Q: Which surface of the target does the binder cover?

A: It covers a patch of strands on the nitrite reductase small subunit NirD, along with neighbouring loop and helix residues. The 74-residue minibinder meets this patch with two helices and the loop between them.

Q: Here is the target sequence: MLLTLEKNETITWHLACRAEDVPEDGGACALIEGRQVAVFNFTRRGEWYATDNQCPHRQQMALSRGMIGSQGGEPKVACPFHKKTFSLQSGKCLSDKGYEIATYEVRVEDGLVYVAL

And here is the starting binder: NEAEVAQAALERARIFLWFVKNSPEDFSLEDLQTQHGTAFRAYRREPMSKKVRREMKATLKEVKRIIDELAAAQ

Folding the sequences together gives this model.
Amino acid sequence: MLLTLEKNETITWHLACRAEDVPEDGGACALIEGRQVAVFNFTRRGEWYATDNQCPHRQQMALSRGMIGSQGGEPKVACPFHKKTFSLQSGKCLSDKGYEIATYEVRVEDGLVYVAL
Amino acid sequence: NEAEVAQAALERARIFLWFVKNSPEDFSLEDLQTQHGTAFRAYRREPMSKKVRREMKATLKEVKRIIDELAAAQ
């Protein structure tokens, strides 16, 4: 039997940034373990989301600069390069079904944003 | 620093303008109005050079004009 004893057992919480560093109703990029993670402050709804920063369309490190909103209650981000739009809940591309991004759980405590990778 | 923060805010405003010109249907009118309100508050509150502030004002004015046209068409 092969035992997998990875230190995080697949998921570890990381300090990403201060909440005040993420623009209201916008996003910022955090560098976590060499990975760019986009963190979104959905201020109007009191919700936080995190995804890969890389847009899968052309591999642009761009999603943190995207425009956020909701459609039918579903939170989303639109990439600024070619307007690919992704669900912040499922990671699926809403504008073109050929793309998907990873999403991560977010926790905000004492003004600090943590992301589960 | 303040200059980097101000320049990032200007970039976000220019991207916002691009979206309202090219893909307003991807967002509800409420989303667009909320985003404009948030951007305008940042423009009012953040320290900026005269040049950046002027560019922000012009950009957000154009965004508002387009959003108002969209609202009037509903």

How is each mutation judged?

A: Every structure and outcome here is a computer prediction, with nothing measured in a lab. Each step is compared with the running best, initially the starting binder. Residues are the binder's unless marked as the target's.

Q: Arg12, in the first helix, rests against target Pro23. True or false: with Arg12→Phe, the binder no longer binds as well as the running best.

A: True, it is predicted to bind less well. The ring only grazes target Gly66, and Ser23 loses its hydrogen bond to target Lys83. This spot seems to offer little to an aromatic group.

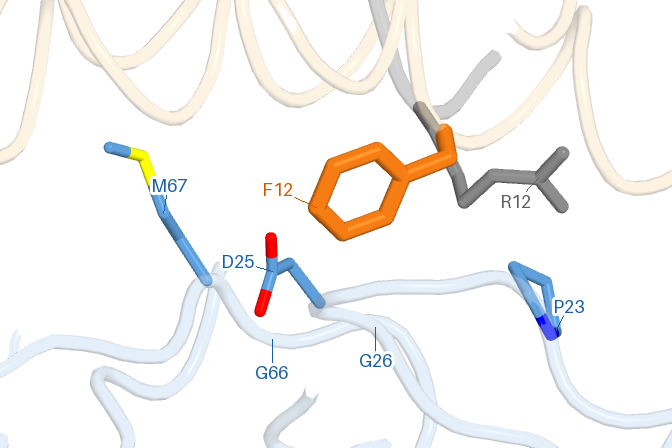
Arg12→Phe near target Pro23 and Gly66, with the old side chain in gray, the new one in orange and target residues in blue. These views use one predicted model apiece and draw its polar contacts as dashes; some don't hold up in repeat predictions, and the text doesn't count them.

Q: Ile15, a turn along, touches target Pro80. Claim: Ile15→Tyr makes a better binder. Agree or disagree?

A: Disagree; predicted binding is worse. Tyrosine reaches target Gly66, Met67 and Pro80 and hydrogen-bonds to the backbone of target Ala78, but Phe19 comes away from the proline. Despite its added contacts, the larger ring may crowd the site.

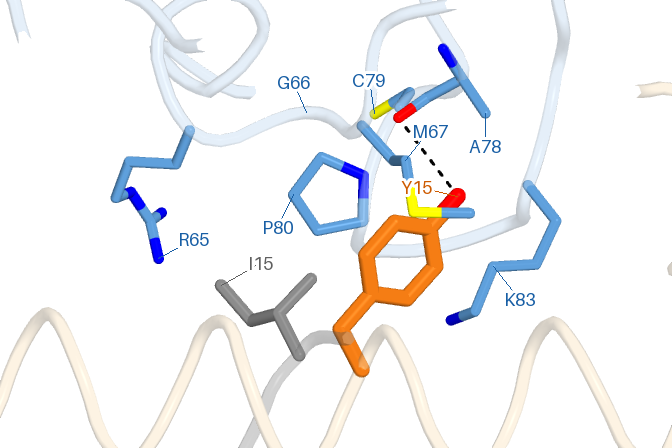
Ile15→Tyr beside target Gly66, Met67, Ala78 and Pro80.

Q: Asp31, in the second helix, forms a salt bridge with target Arg44, lies against target Gly69 and Ser70, and hydrogen-bonds to that serine's backbone. How does Asp31→Phe alter the interaction?

A: The predicted interaction is greatly diminished, and the binder can no longer be placed reliably. A bulky ring probably cannot fit so near the target's backbone, and it cannot replace aspartate's polar bonds.

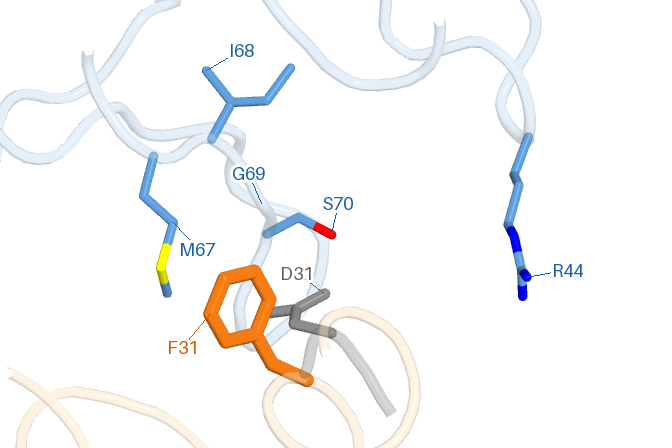
Asp31→Phe with target Arg44, Gly69 and Ser70.

Q: Glu11, in the first helix, pairs with target Arg65, while Thr34, in the second, touches target Arg44. Tell me whether Glu11→Tyr with Thr34→Gln leaves binding better or worse.

A: Worse, as modelled. Both new residues still touch their arginines, but the salt bridge is gone and Gln35 loses contact with target Met67. The missing charge pair is a plausible cause, though either mutation could be responsible.

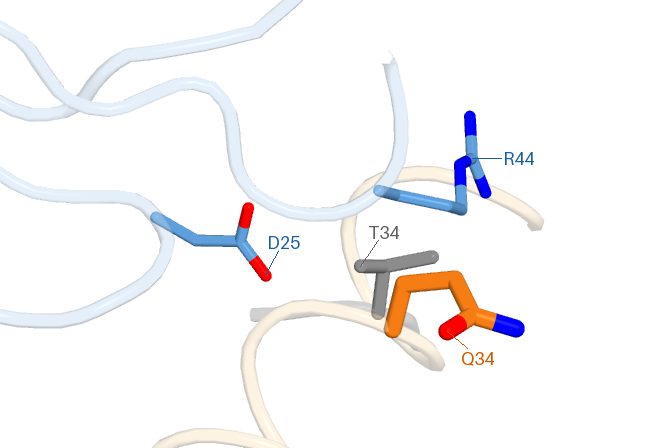
Thr34→Gln beside target Asp25 and Arg44.

Q: Phe16, in the first helix, leans on target Met67. Could Phe16→Ile cost the binder some of its grip?

A: No, the predicted grip tightens, and this becomes the running best. Isoleucine keeps the methionine contact, while Arg12 leaves target Pro23 to hydrogen-bond with the backbone of target Glu24 and Asp25. Glu30 settles against target Arg44, and Thr38 stops pressing on target Asp25. The smaller hydrophobic side chain may let its neighbours seat better.

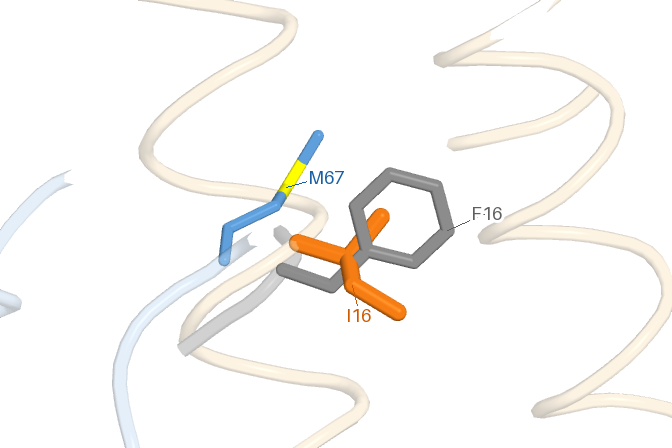
Phe16→Ile next to target Met67.

Q: Phe19, in the first helix, nestles among target Met67, Ala78, Pro80 and Lys83. Is binding lost with Phe19→Trp?

A: Yes, computed binding declines. Tryptophan keeps these partners except the proline. Phe27 also loses touch with target Ile68, and Asp31 loses a hydrogen bond to the backbone of target Gln71. The double ring may be large enough to unsettle the surrounding interface.

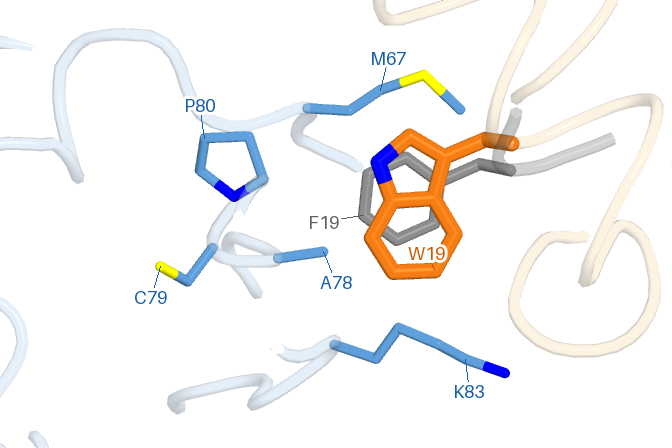
Phe19→Trp among target Met67, Ala78, Pro80 and Lys83.

Q: Glu30, in the second helix, lies against target Arg44 in a salt bridge, and Phe19 occupies its hydrophobic patch. True or false: Phe19→Tyr with Glu30→Trp binds less well than the running best.

A: True, and the predicted drop is large. Tyr19 hydrogen-bonds to the backbone of target Cys79 but leaves target Pro80, while Trp30 touches the arginine without pairing charges. Arg12 loses its backbone bonds, and Asp31 its bond to target Gln71. This step alone cannot apportion the damage.

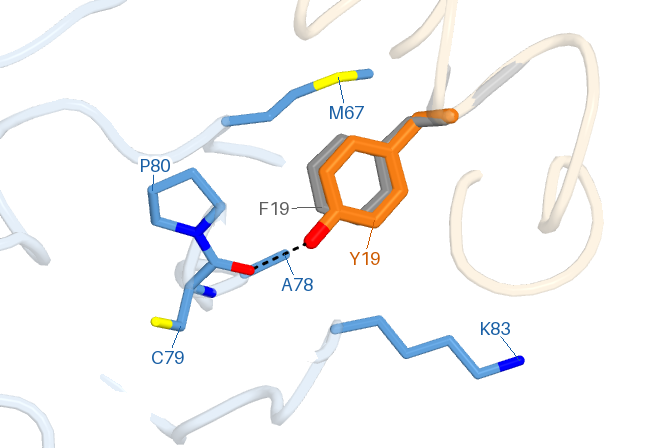
Phe19→Tyr with target Met67, Ala78, Cys79 and Pro80.

Q: In the running best, Thr34 touches target Asp25 and hydrogen-bonds to target Arg44. Claim: Thr34→Tyr is an improvement. Agree or disagree?

A: Disagree; it is expected to bind worse. Tyrosine lies against the arginine without the hydrogen bond, and Ile15, Phe27 and Glu30 each lose some packing. A compact polar residue probably fits here more easily than a long one.

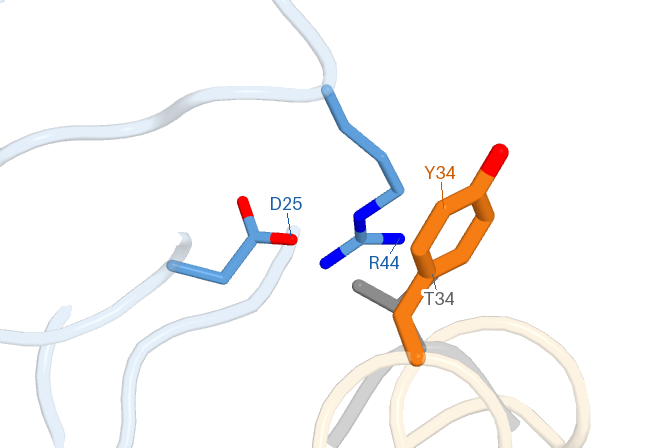
Thr34→Tyr beside target Asp25 and Arg44.

Q: Ser23, in the loop, hydrogen-bonds to target Lys83. State how Ser23→Thr alters the interaction.

A: It leaves the predicted interaction about the same, so serine stays. Threonine makes no lasting contact with the target, which suggests that this hydrogen bond contributes little.

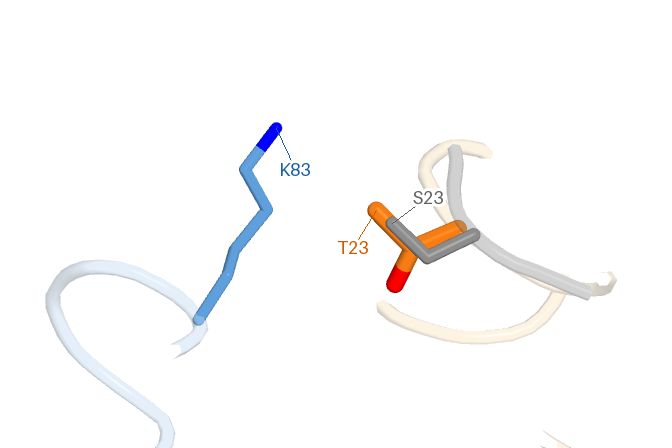
Ser23→Thr near target Lys83.

Q: Back to Phe19, against target Met67, Ala78, Pro80 and Lys83. Does Phe19→Met leave binding better or worse?

A: Neither; modelled binding looks about equal, and phenylalanine is kept. Methionine touches only target Met67 and Ala78, so the proline and lysine contacts appear dispensable. Tryptophan's trouble therefore seems more a matter of bulk than of leaving the proline.

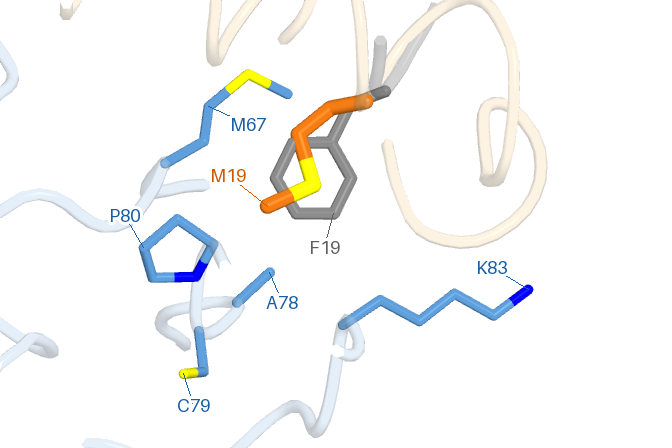
Phe19→Met among target Met67, Ala78, Pro80 and Lys83.

Q: Thr38, in the second helix, sits against target Glu24. Could Thr38→Ala loosen the grip?

A: No, the computed grip tightens, and Ala38 joins Ile16 in the running best. Alanine touches the same glutamate, so the contacts don't explain the gain. Perhaps a smaller side chain fits more comfortably against this target loop.

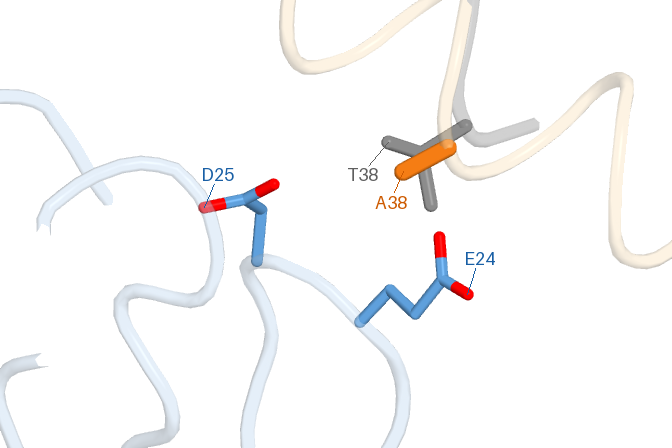
Thr38→Ala beside target Glu24 and Asp25.

Q: Farther along that helix, Arg45 forms a salt bridge with target Glu24. Is binding lost with Arg45→Ala?

A: No, it is predicted to be preserved, and the running best is unchanged. Alanine has no stable contact with the target. The bridge may be worth little, as is common where water competes for charged groups.

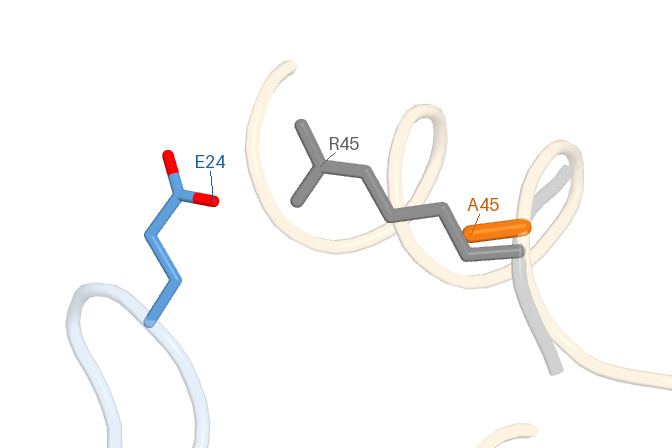
Arg45→Ala near target Glu24.

Q: Glu30 still lies against target Arg44 and pairs with its charge. True or false: Glu30→Trp on its own weakens binding.

A: False; it is expected to bind about as well, and glutamate stays. Tryptophan rests on the arginine without a salt bridge. That points to Tyr19, or the combination, as the problem in the earlier pair, although the binder has since acquired Ala38.

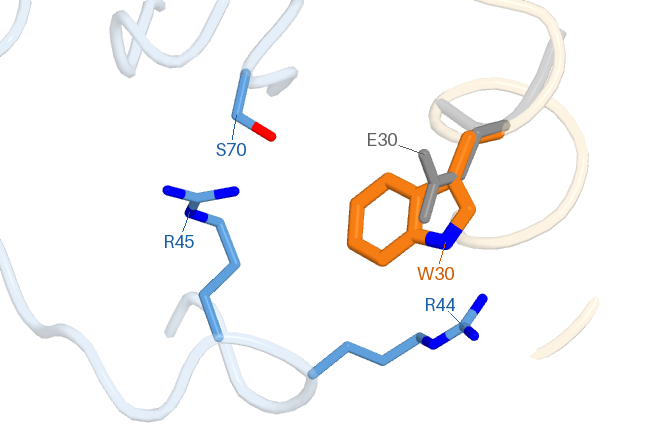
Glu30→Trp with the target's Arg44, Arg45 and Ser70.

Q: Glu11 bridges to target Arg65, and Ala38 touches target Glu24. Claim: Glu11→Asp with Ala38→Asn beats the running best. Agree or disagree?

A: Disagree; predicted binding is far worse. Asp11 keeps the bridge, and Asn38 hydrogen-bonds to target Asp25 and the backbone of target Glu24. But the binder shifts, gaining some contacts while Arg12 loses its backbone bonds and Phe19 leaves target Met67. The shorter acid or the bulkier residue at 38 might force that move.

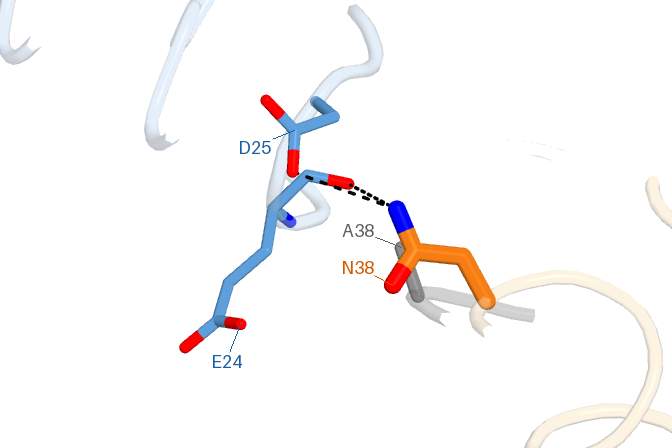
Ala38→Asn beside target Glu24 and Asp25.

Q: Trp18, in the first helix, lies against target Lys83, and Leu32, in the second, just brushes target Met67. How does Trp18→Asp with Leu32→Met alter the interaction?

A: The modelled interaction is enhanced, and both mutations enter the running best. Asp18 forms a salt bridge with the lysine, while Met32 remains marginal. Ile16 loses its contact with target Met67, and Ser23 its hydrogen bond. The new charge pair is a likely explanation, but neither mutation is seen alone.

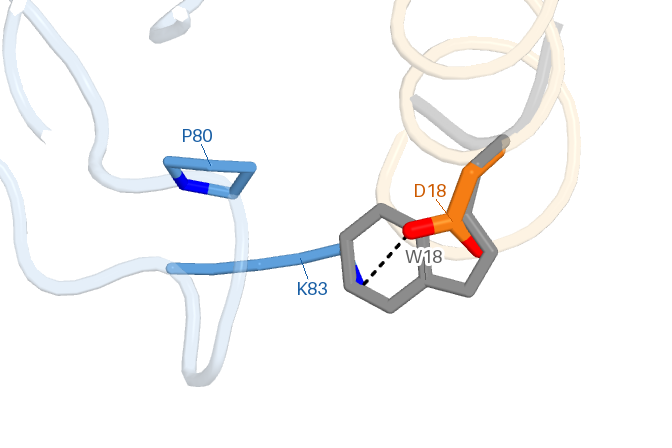
Trp18→Asp near target Pro80 and Lys83.

Q: Phe27, in the loop, spreads over target Met67, Ile68, Gly69, Lys76 and Ala78, and Glu30 pairs with target Arg44. Tell me whether Phe27→Val with Glu30→Leu binds better or worse.

A: Worse, by prediction. Valine reaches only target Met67, and leucine hardly meets the arginine. Since position 30 tolerates losing its charge to tryptophan, the missing ring is the likelier cause, though leucine may contribute.

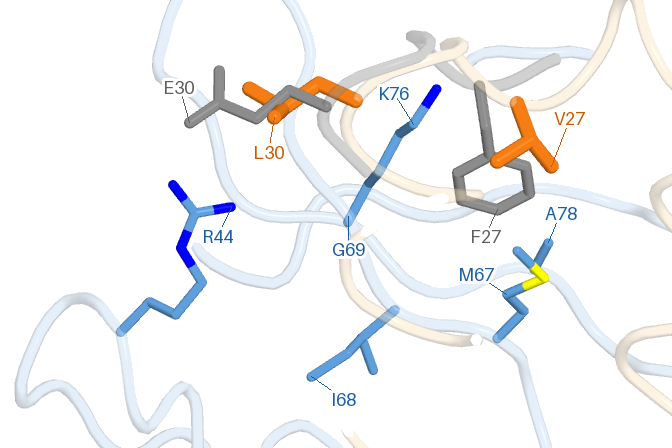
Phe27→Val and Glu30→Leu with target Arg44, Met67, Ile68, Gly69, Lys76 and Ala78.

Q: Ser23 now simply rests against target Lys83. Could Ser23→Gln cost some grip?

A: No, the predicted grip stays much as before, and serine is retained. Glutamine touches the same lysine, and Ile16 regains target Met67. As with threonine, this loop position seems tolerant.

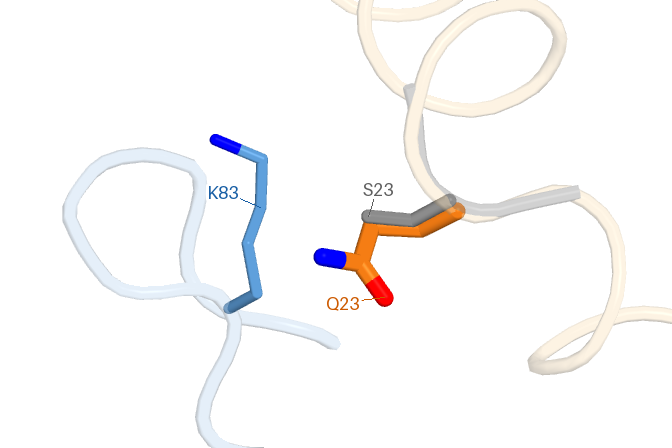
Ser23→Gln near target Lys83.

Q: Asp31 touches target Gly69 and hydrogen-bonds to the backbone of target Ser70. A turn away, Gln35 bonds to the backbone of target Asp25 and touches target Met67. Is binding lost with Asp31→Leu and Gln35→Arg?

A: Yes, computed binding declines sharply, leaving no trustworthy arrangement from which to read contacts. Leucine's side chain cannot hydrogen-bond, which echoes the result with phenylalanine at 31, but the long, charged arginine could also be disruptive.

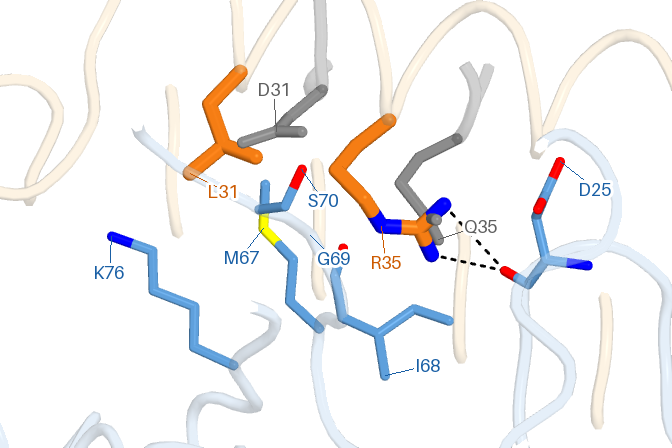
Asp31→Leu and Gln35→Arg with target Asp25, Met67, Gly69 and Ser70.

Q: Phe19 still contacts target Met67, Ala78, Pro80 and Lys83, and Glu30 bridges to target Arg44. True or false: Phe19→Tyr with Glu30→Lys binds less well than the running best.

A: True, predicted binding is weaker. Tyrosine leaves the proline and hydrogen-bonds to the backbone of target Ala78 and Cys79, Ile16 regains target Met67, and Lys30 finds no steady partner. The hydroxyl may not repay the cost of shedding water, or the arginine may repel the lysine; the two effects aren't separated.

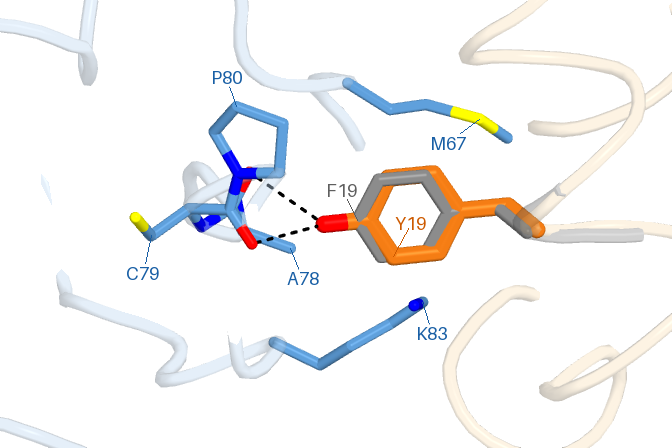
Phe19→Tyr among target Met67, Ala78, Cys79, Pro80 and Lys83.

Q: Which design ranks best overall?

A: The one carrying Phe16→Ile, Trp18→Asp, Leu32→Met and Thr38→Ala. It is predicted to bind far better than the starting binder, with a confidently modelled interface. Its sequence is: NEAEVAQAALERARIILDFVKNSPEDFSLEDMQTQHGAAFRAYRREPMSKKVRREMKATLKEVKRIIDELAAAQ

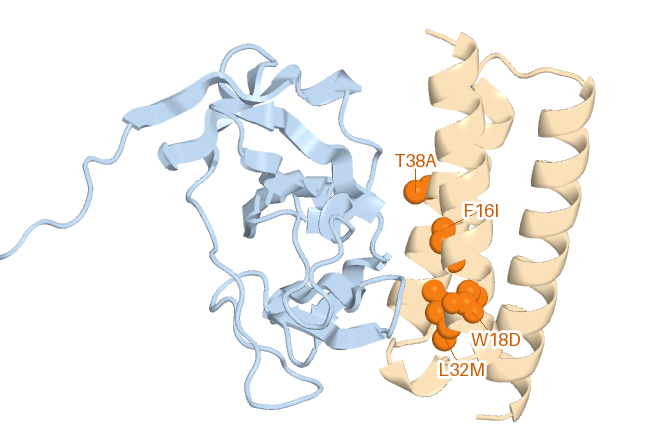
The whole final complex, with the target in pale blue, the binder in pale orange and side chains that differ from the start as orange spheres.

Q: What does this target want from a binder?

A: The predictions favor hydrophobic cover over target Met67, Ala78 and Pro80, supplied by Ile15, Phe19 and Phe27. Methionine also serves at 19, and isoleucine is preferred to phenylalanine at 16. Beside this patch, they favor polar side chains that bond to the target's backbone: Arg12, Gln35 and especially Asp31. Small residues suit the face toward target Glu24 and Asp25, with threonine at 34 and alanine at 38.

Around the edge, the best design sets Glu11 against target Arg65 and Asp18 against target Lys83, although neither is assessed alone. Positions 23 and 45 look forgiving, and 30 accepts tryptophan. The predictions argue against hydrophobic replacements for Asp31, the aromatic rings tried at 12, 15 and 34, and tryptophan at 19. On the less direct evidence of paired mutations, they also argue against tyrosine at 19, shrinking Phe27 and placing asparagine at 38.